Researcher: The target is a DUF2185 domain-containing protein from Bacteroidota: MANFKYKVKPEEVKDLIPSGRYCYASDKITVDGELVGYMHRETPEEAEDSGWRFYSGTEDEEYVENPYHFMMFDLNYIANCDPAIIPYLKSKTGLELERVEGTDEFRPVQD

The starting design is a 63-residue minibinder: MIYFNFRFNPDQTEEEIVEDLREALQEYFEELGLADSPEGQAEMEKLFEKQLKMYRIYMARFQ

The predicted pose of the binder on its target:
Amino acid sequence: MANFKYKVKPEEVKDLIPSGRYCYASDKITVDGELVGYMHRETPEEAEDSGWRFYSGTEDEEYVENPYHFMMFDLNYIANCDPAIIPYLKSKTGLELERVEGTDEFRPVQD
Amino acid sequence: MIYFNFRFNPDQTEEEIVEDLREALQEYFEELGLADSPEGQAEMEKLFEKQLKMYRIYMARFQ
């Protein structure tokens, strides 16, 4: 189980953004190949934590509470999975964004 | 930079995960042709330590 096959192979990763900061992402994105549908930025736990957490939007609550499905990745790795997130990565902590359906644009979640 | 994505199984003990991580890294570096040099071995050890740190942070988050 140590070397589970992810959709984007490590040797194919391009330098779209600087590497070295981590995030968390649903395996709906990294294994199933779904696009990011919802993302939010938590307060970083340490300097190397980007604060970003990514979801496809198809997960139910039970799914995202299972740690097996919600793992740590380098932020650039997730940018390779879905480059549409890149313009938003400098957003302040606490911001929640949802993808506008059918587009590569994100908007703040309306409350 | 060498990317290595290791999927932690939360049902395993840390000892089991360390064992799997060492094996996966050795296998991956052999595929890259990097396992036979001191530089490759040093990089493998750095990735091992980074992944183990990430595992411990991950487990603390999910307790």
């Amino acid at each position: 189980m140590a070397n589970f096959k992810y959709k984007v192979k490590p040797e194919e990763v391009k330098d779209l953004i600087p590497s070295g900061r981590y995030c968390y992402a649903s395996d709906k994105i990294t294994v199933d190949g779904e696009l990011v549908g919802y993302m939010h930025r938590e307060t970083p736990e340490e300097a190397e934590d980007s604060g970003w957490r990514f979801y496809s939007g198809t997960e139910d609550e039970e799914y995202v509470e299972n740690p097996y499905h919600f793992m740590m990745f380098d932020l650039n790795y997730i940018a390779n999975c879905d480059p549409a997130i890149i313009p938003y990565l400098k957003s302040k902590t606490g911001l929640e964004l949802e993808r506008v359906e059918g587009t590569d644009e994100f908007r703040p979640v309306q409350d | 930079m060498i990317y290595f994505n290791f999927r932690f199984n939360p049902d395993q003990t840390e000892e089991e995960i360390v064992e799997d991580l060492r094996e996966a890294l050795q296998e991956y570096f052999e595929e890259l042709g990097l396992a036979d040099s001191p530089e490759g071995q040093a990089e493998m050890e750095k990735l091992f330590e980074k992944q183990l740190k990430m595992y411990r942070i991950y487990m603390a988050r999910f307790q």

What does the site look like?

Modeller: The binder's N-terminal loop lies along target residues Y6, Y68, M71 and F73, while its second helix faces M72, P67 and an acidic patch of E42, E45, E46 and E48. All structures and shifts in binding here are computed, not measured.

Researcher: The first step is P10I, in the binder's loop.

Modeller: Predicted affinity decreases. The proline rests against target Y68, while the isoleucine variant has no reliable pose, so its contacts are unknown.

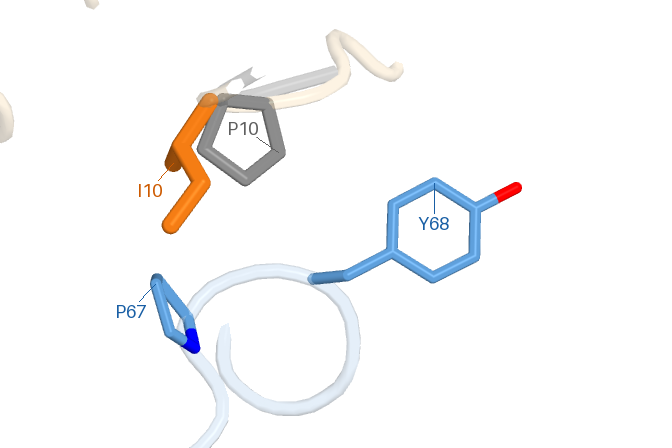
P10I overlaid on the earlier pose near target P67 and Y68, with the old side chain gray, the new one orange and target residues blue. These views use one predicted model apiece and draw its polar contacts as dashes; a bond that most other predictions lack is treated as absent in the text.

Researcher: What about F6I in the loop with F62L in the second helix?

Modeller: That is expected to be a weaker binder. The phenylalanines touch target A2 and P67, respectively. The variant cannot be placed confidently, and neither change can be singled out.

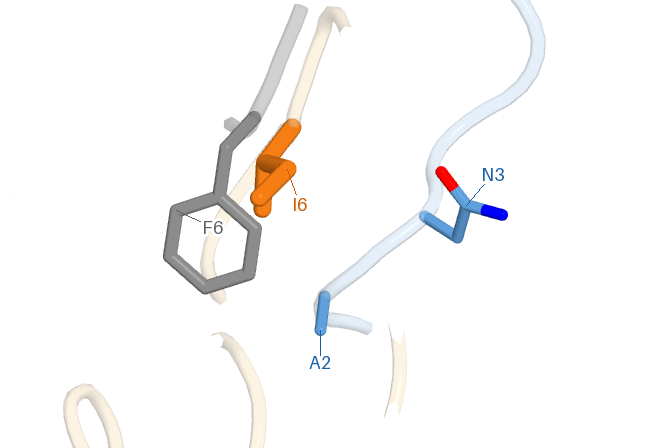
F6I overlaid on the earlier pose near target A2 and N3.

Researcher: And P10A?

Modeller: Predicted affinity decreases, again with an uncertain pose. Since both a larger and a smaller residue fare worse, proline's rigidity may be what holds the loop against target Y68.

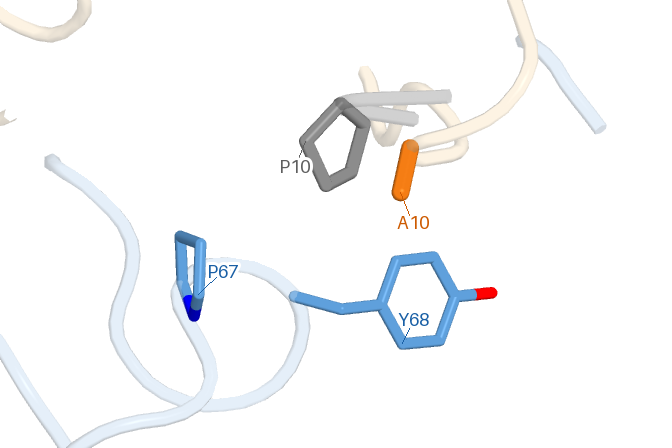
P10A overlaid on the earlier pose near target P67 and Y68.

Researcher: What does R7K do in the loop?

Modeller: Predicted affinity increases, and this becomes the working design. Lysine keeps arginine's salt bridge to target D27 and its packing on F4, Y6, Y68 and M71, though a hydrogen bond to the Y68 backbone drops out in this model. The slimmer tip may fit better, but the contacts show no clear gain.

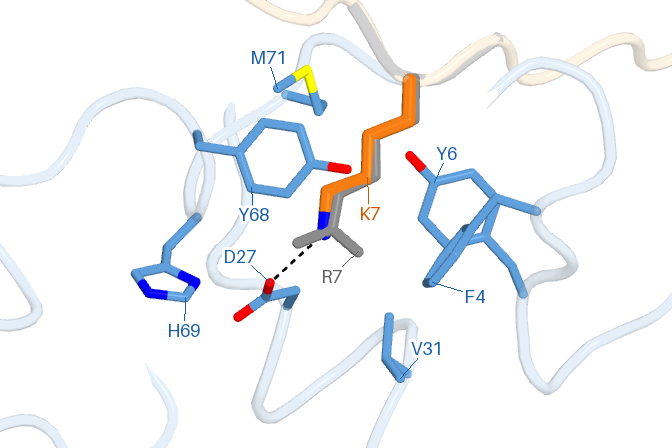
R7K among target F4, Y6, D27, Y68 and M71.

Researcher: Suppose we combine K7L and F62W.

Modeller: Expect a much weaker binder, with no dependable pose. Leucine cannot form the salt bridge to target D27, and tryptophan may crowd the spot where binder F62 meets target Y24, P67 and F70. Either could be responsible.

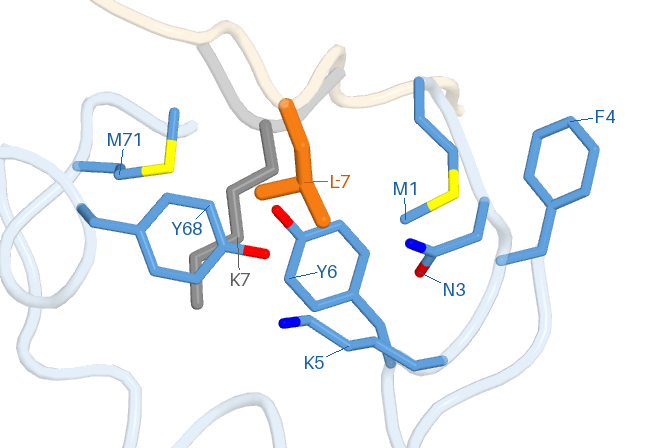
K7L near target F4, Y6, Y68 and M71.

Researcher: How about K53R and M54Y in the second helix?

Modeller: Predicted affinity increases, so both join the working design. Arginine pairs with target E46 and E48, where lysine reaches only E46 in the preceding model. Tyrosine keeps methionine's contact with target M72, adds Y22 and hydrogen-bonds to E48. Either change could account for the gain.

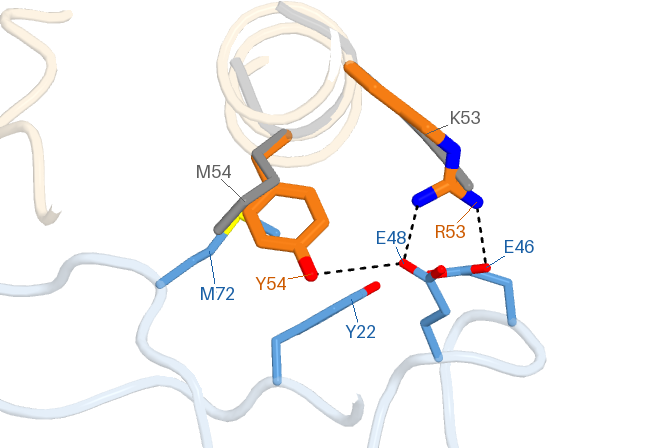
M54Y and K53R beside target Y22, E46, E48 and M72.

Researcher: Back in the loop, what about N5Y?

Modeller: It is expected to bind more weakly. Tyrosine keeps asparagine's packing on target Y6, F73 and Y77 and adds hydrogen bonds to Y6 and the D74 backbone. However, binder Y28, Y54 and Y58 each lose a contact, suggesting that the ring shifts the binder.

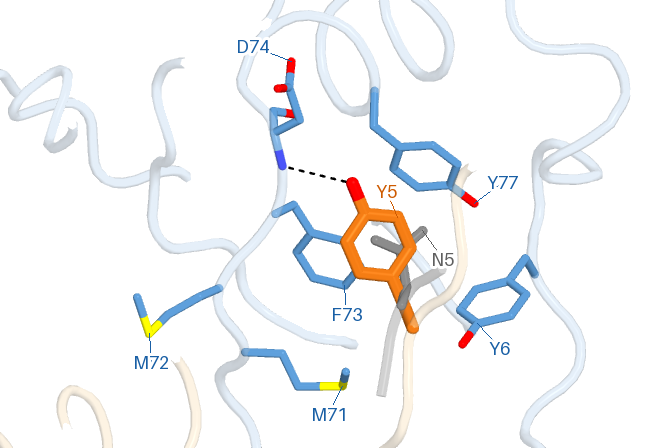
N5Y near target Y6, F73, D74 and Y77.

Researcher: And N5R?

Modeller: Predicted affinity decreases. Arginine touches only target Y6, giving up F73 and Y77. With both larger replacements faring worse, this aromatic niche seems to suit a compact side chain.

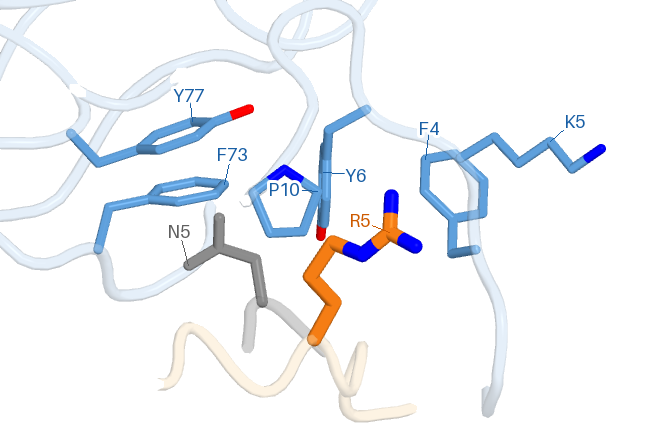
N5R near target Y6, F73 and Y77.

Researcher: What if we restore two starting residues, with K7R and Y54M?

Modeller: The pair is expected to be a weaker binder. Methionine still meets target Y22 and M72 but cannot make tyrosine's hydrogen bond to E48. Arginine retains lysine's contacts, which now include the Y68 backbone bond. The result fits the earlier preference for lysine without isolating it.

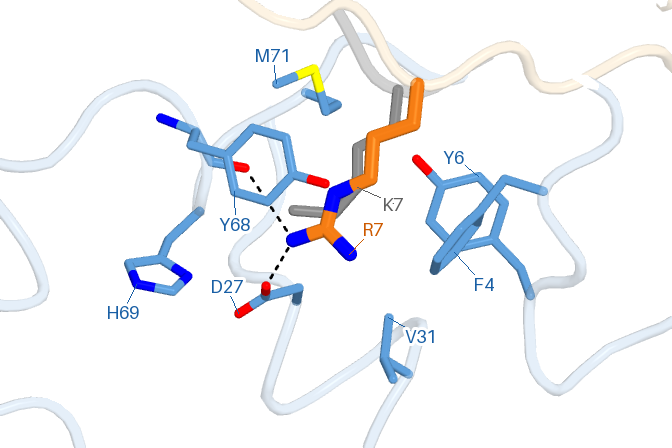
K7R among target F4, Y6, D27, Y68 and M71.

Researcher: Take R61Q, near the end of the second helix.

Modeller: Predicted affinity decreases. Glutamine hydrogen-bonds to target Y24, which arginine packs against, but forfeits the salt bridges to E42 and E45. Those apparently outweigh any repulsion from the target's nearby R53.

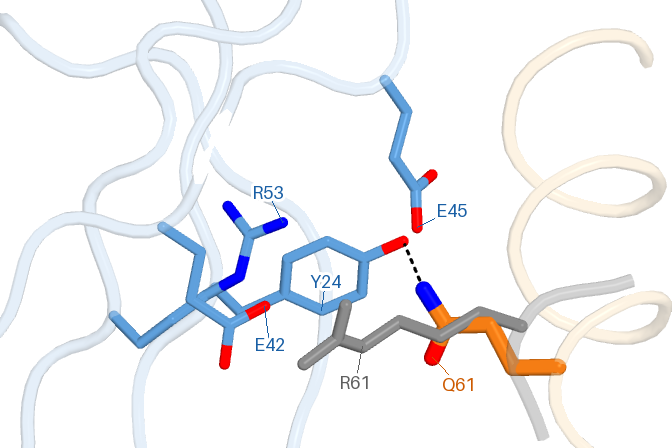
R61Q beside target Y24, E42, E45 and R53.

Researcher: What does I57H do, one turn earlier?

Modeller: It gives a weaker predicted binder. Isoleucine packs on target Y22 and M72, whereas histidine leaves M72 and hydrogen-bonds to Y22 and E45. Polar bonds, which compete with water, probably cannot replace that hydrophobic contact.

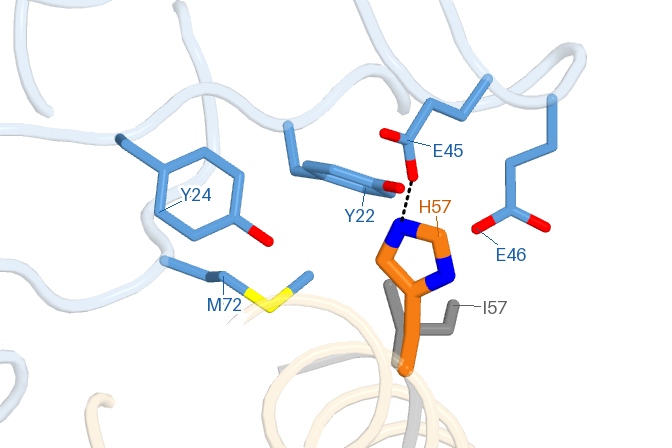
I57H near target Y22, E45 and M72.

Researcher: And Y3H in the loop?

Modeller: Predicted affinity decreases. Tyrosine spans target P10, V13, D74 and Y77 and hydrogen-bonds to N76. Histidine keeps only V13 and bonds to D15 instead, so its smaller ring likely covers too little surface.

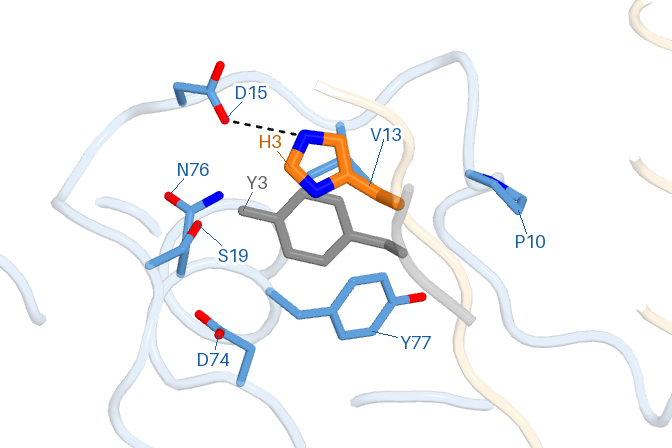
Y3H near target P10, V13, D15, N76 and Y77.

Researcher: How does F62L fare alone?

Modeller: Predicted affinity is about the same, and the working design keeps phenylalanine. Leucine loses target Y24 but holds P67, so a ring seems optional. This hints that F6I drives the earlier paired loss, though the backgrounds differ.

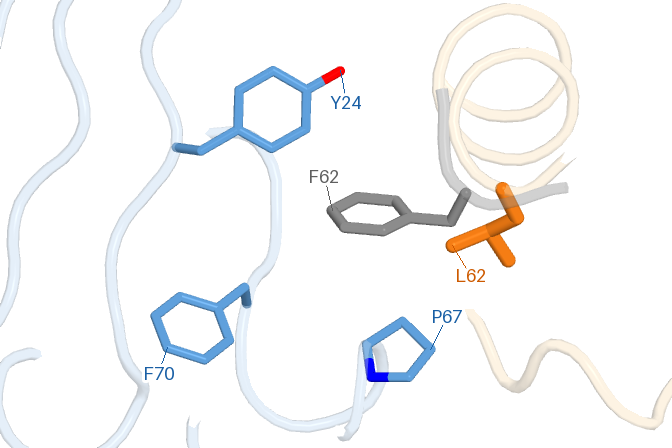
F62L beside target Y24, P67 and F70.

Researcher: What about K7Q with L32F in the first helix?

Modeller: Predicted affinity decreases sharply. Glutamine keeps target M71 and hydrogen-bonds to K5, but loses the D27 salt bridge and the aromatic contacts. Binder position 32 goes from no steady contact to grazing target E11. The lost lysine is the likelier cause, though it is not isolated.

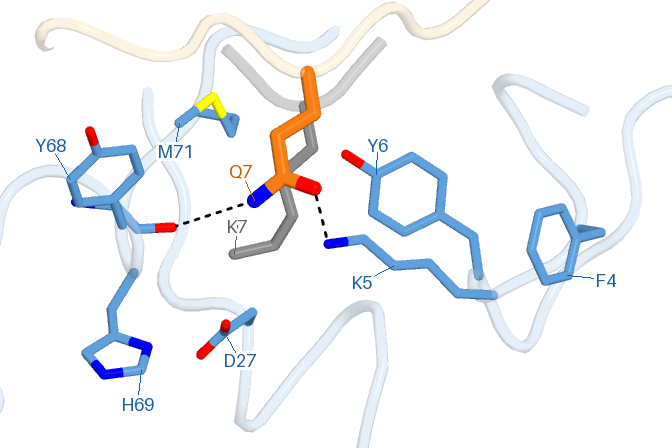
K7Q near target K5, D27 and M71.

Researcher: And K7E with I57V?

Modeller: That is expected to be a far weaker binder. Glutamate abandons lysine's contacts and pairs with target K5, plausibly repelled by D27. The shorter valine keeps target M72 but loses Y22. Every step that removes the positive charge at binder position 7 fares much worse, although each includes a second change.

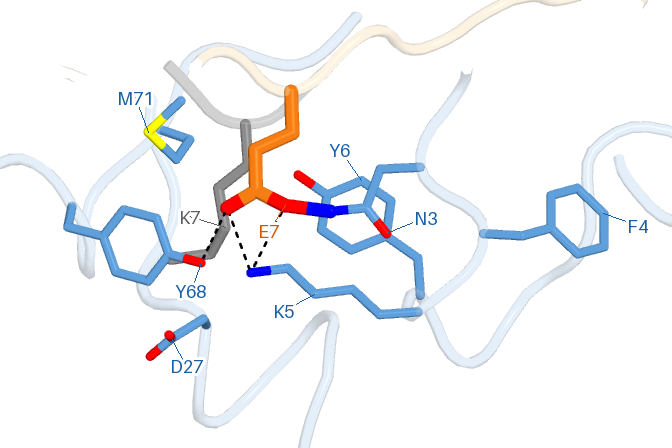
K7E near target K5, D27 and M71.

Researcher: What happens with Y54N?

Modeller: Predicted affinity is essentially unchanged, and tyrosine stays. Asparagine keeps target M72 but loses Y22 and the E48 hydrogen bond. Those two contacts therefore look dispensable, which cautions against crediting tyrosine for the earlier paired gain.

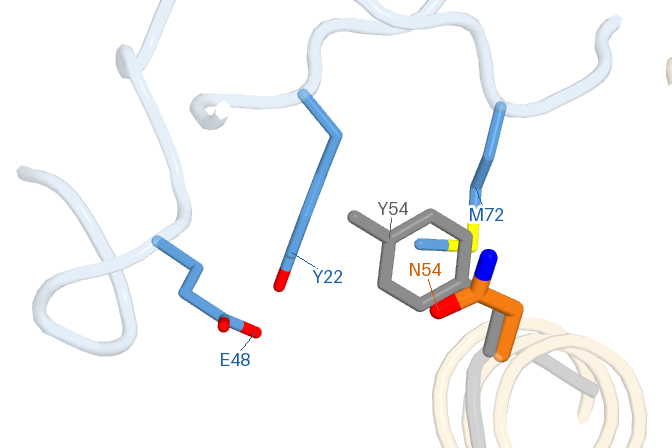
Y54N beside target Y22, E48 and M72.

Researcher: And Y58W in the second helix?

Modeller: Predicted affinity increases greatly, making this the working design. Tryptophan keeps tyrosine's packing on target P67 and M71, while the hydrogen bond moves from the backbone of P67 to that of F70. The larger ring may fill the space better and position its NH well for that bond.

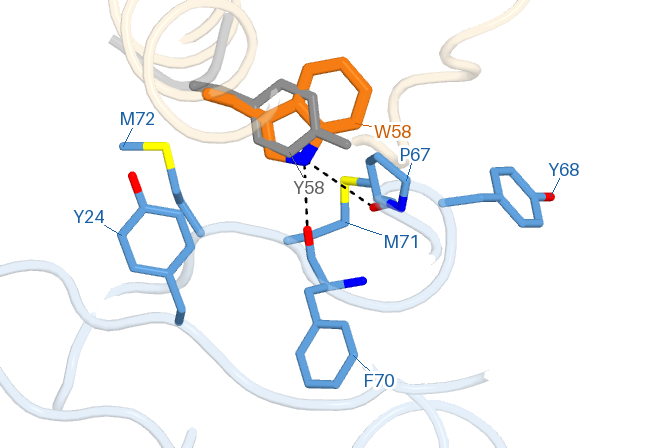
Y58W among target P67, F70 and M71.

Researcher: Which design is best overall?

Modeller: The one carrying R7K, K53R, M54Y and Y58W. It has a confidently modelled interface and is expected to be a much stronger binder than the start: MIYFNFKFNPDQTEEEIVEDLREALQEYFEELGLADSPEGQAEMEKLFEKQLRYYRIWMARFQ

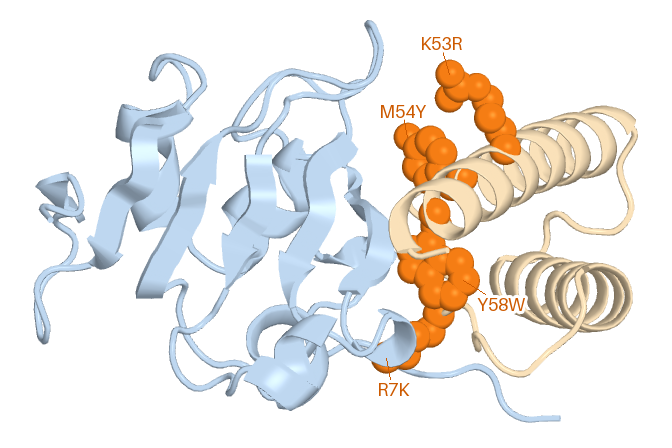
The final complex, with the target pale blue, the binder pale orange and side chains that differ from the start shown as orange spheres.

Researcher: So what does this target want from a binder?

Modeller: In the binder's loop, the predictions favor lysine at 7, reaching target D27 past aromatic side chains. They also favor tyrosine at 3 against target V13 and N76, a compact asparagine at 5, and proline at 10 against target Y68.

In the second helix, they favor tryptophan at 58, packing on target P67 and M71 and bonding to the F70 backbone. Position 57 suits a hydrophobic residue against target M72, while arginine at 61, and possibly at 53, complements the target's glutamates. Binder positions 54 and 62 tolerate some smaller residues.

The predictions argue against losing the positive charge at 7 or 61, enlarging residue 5, replacing the proline, or trading the packing at 3 and 57 for new hydrogen bonds.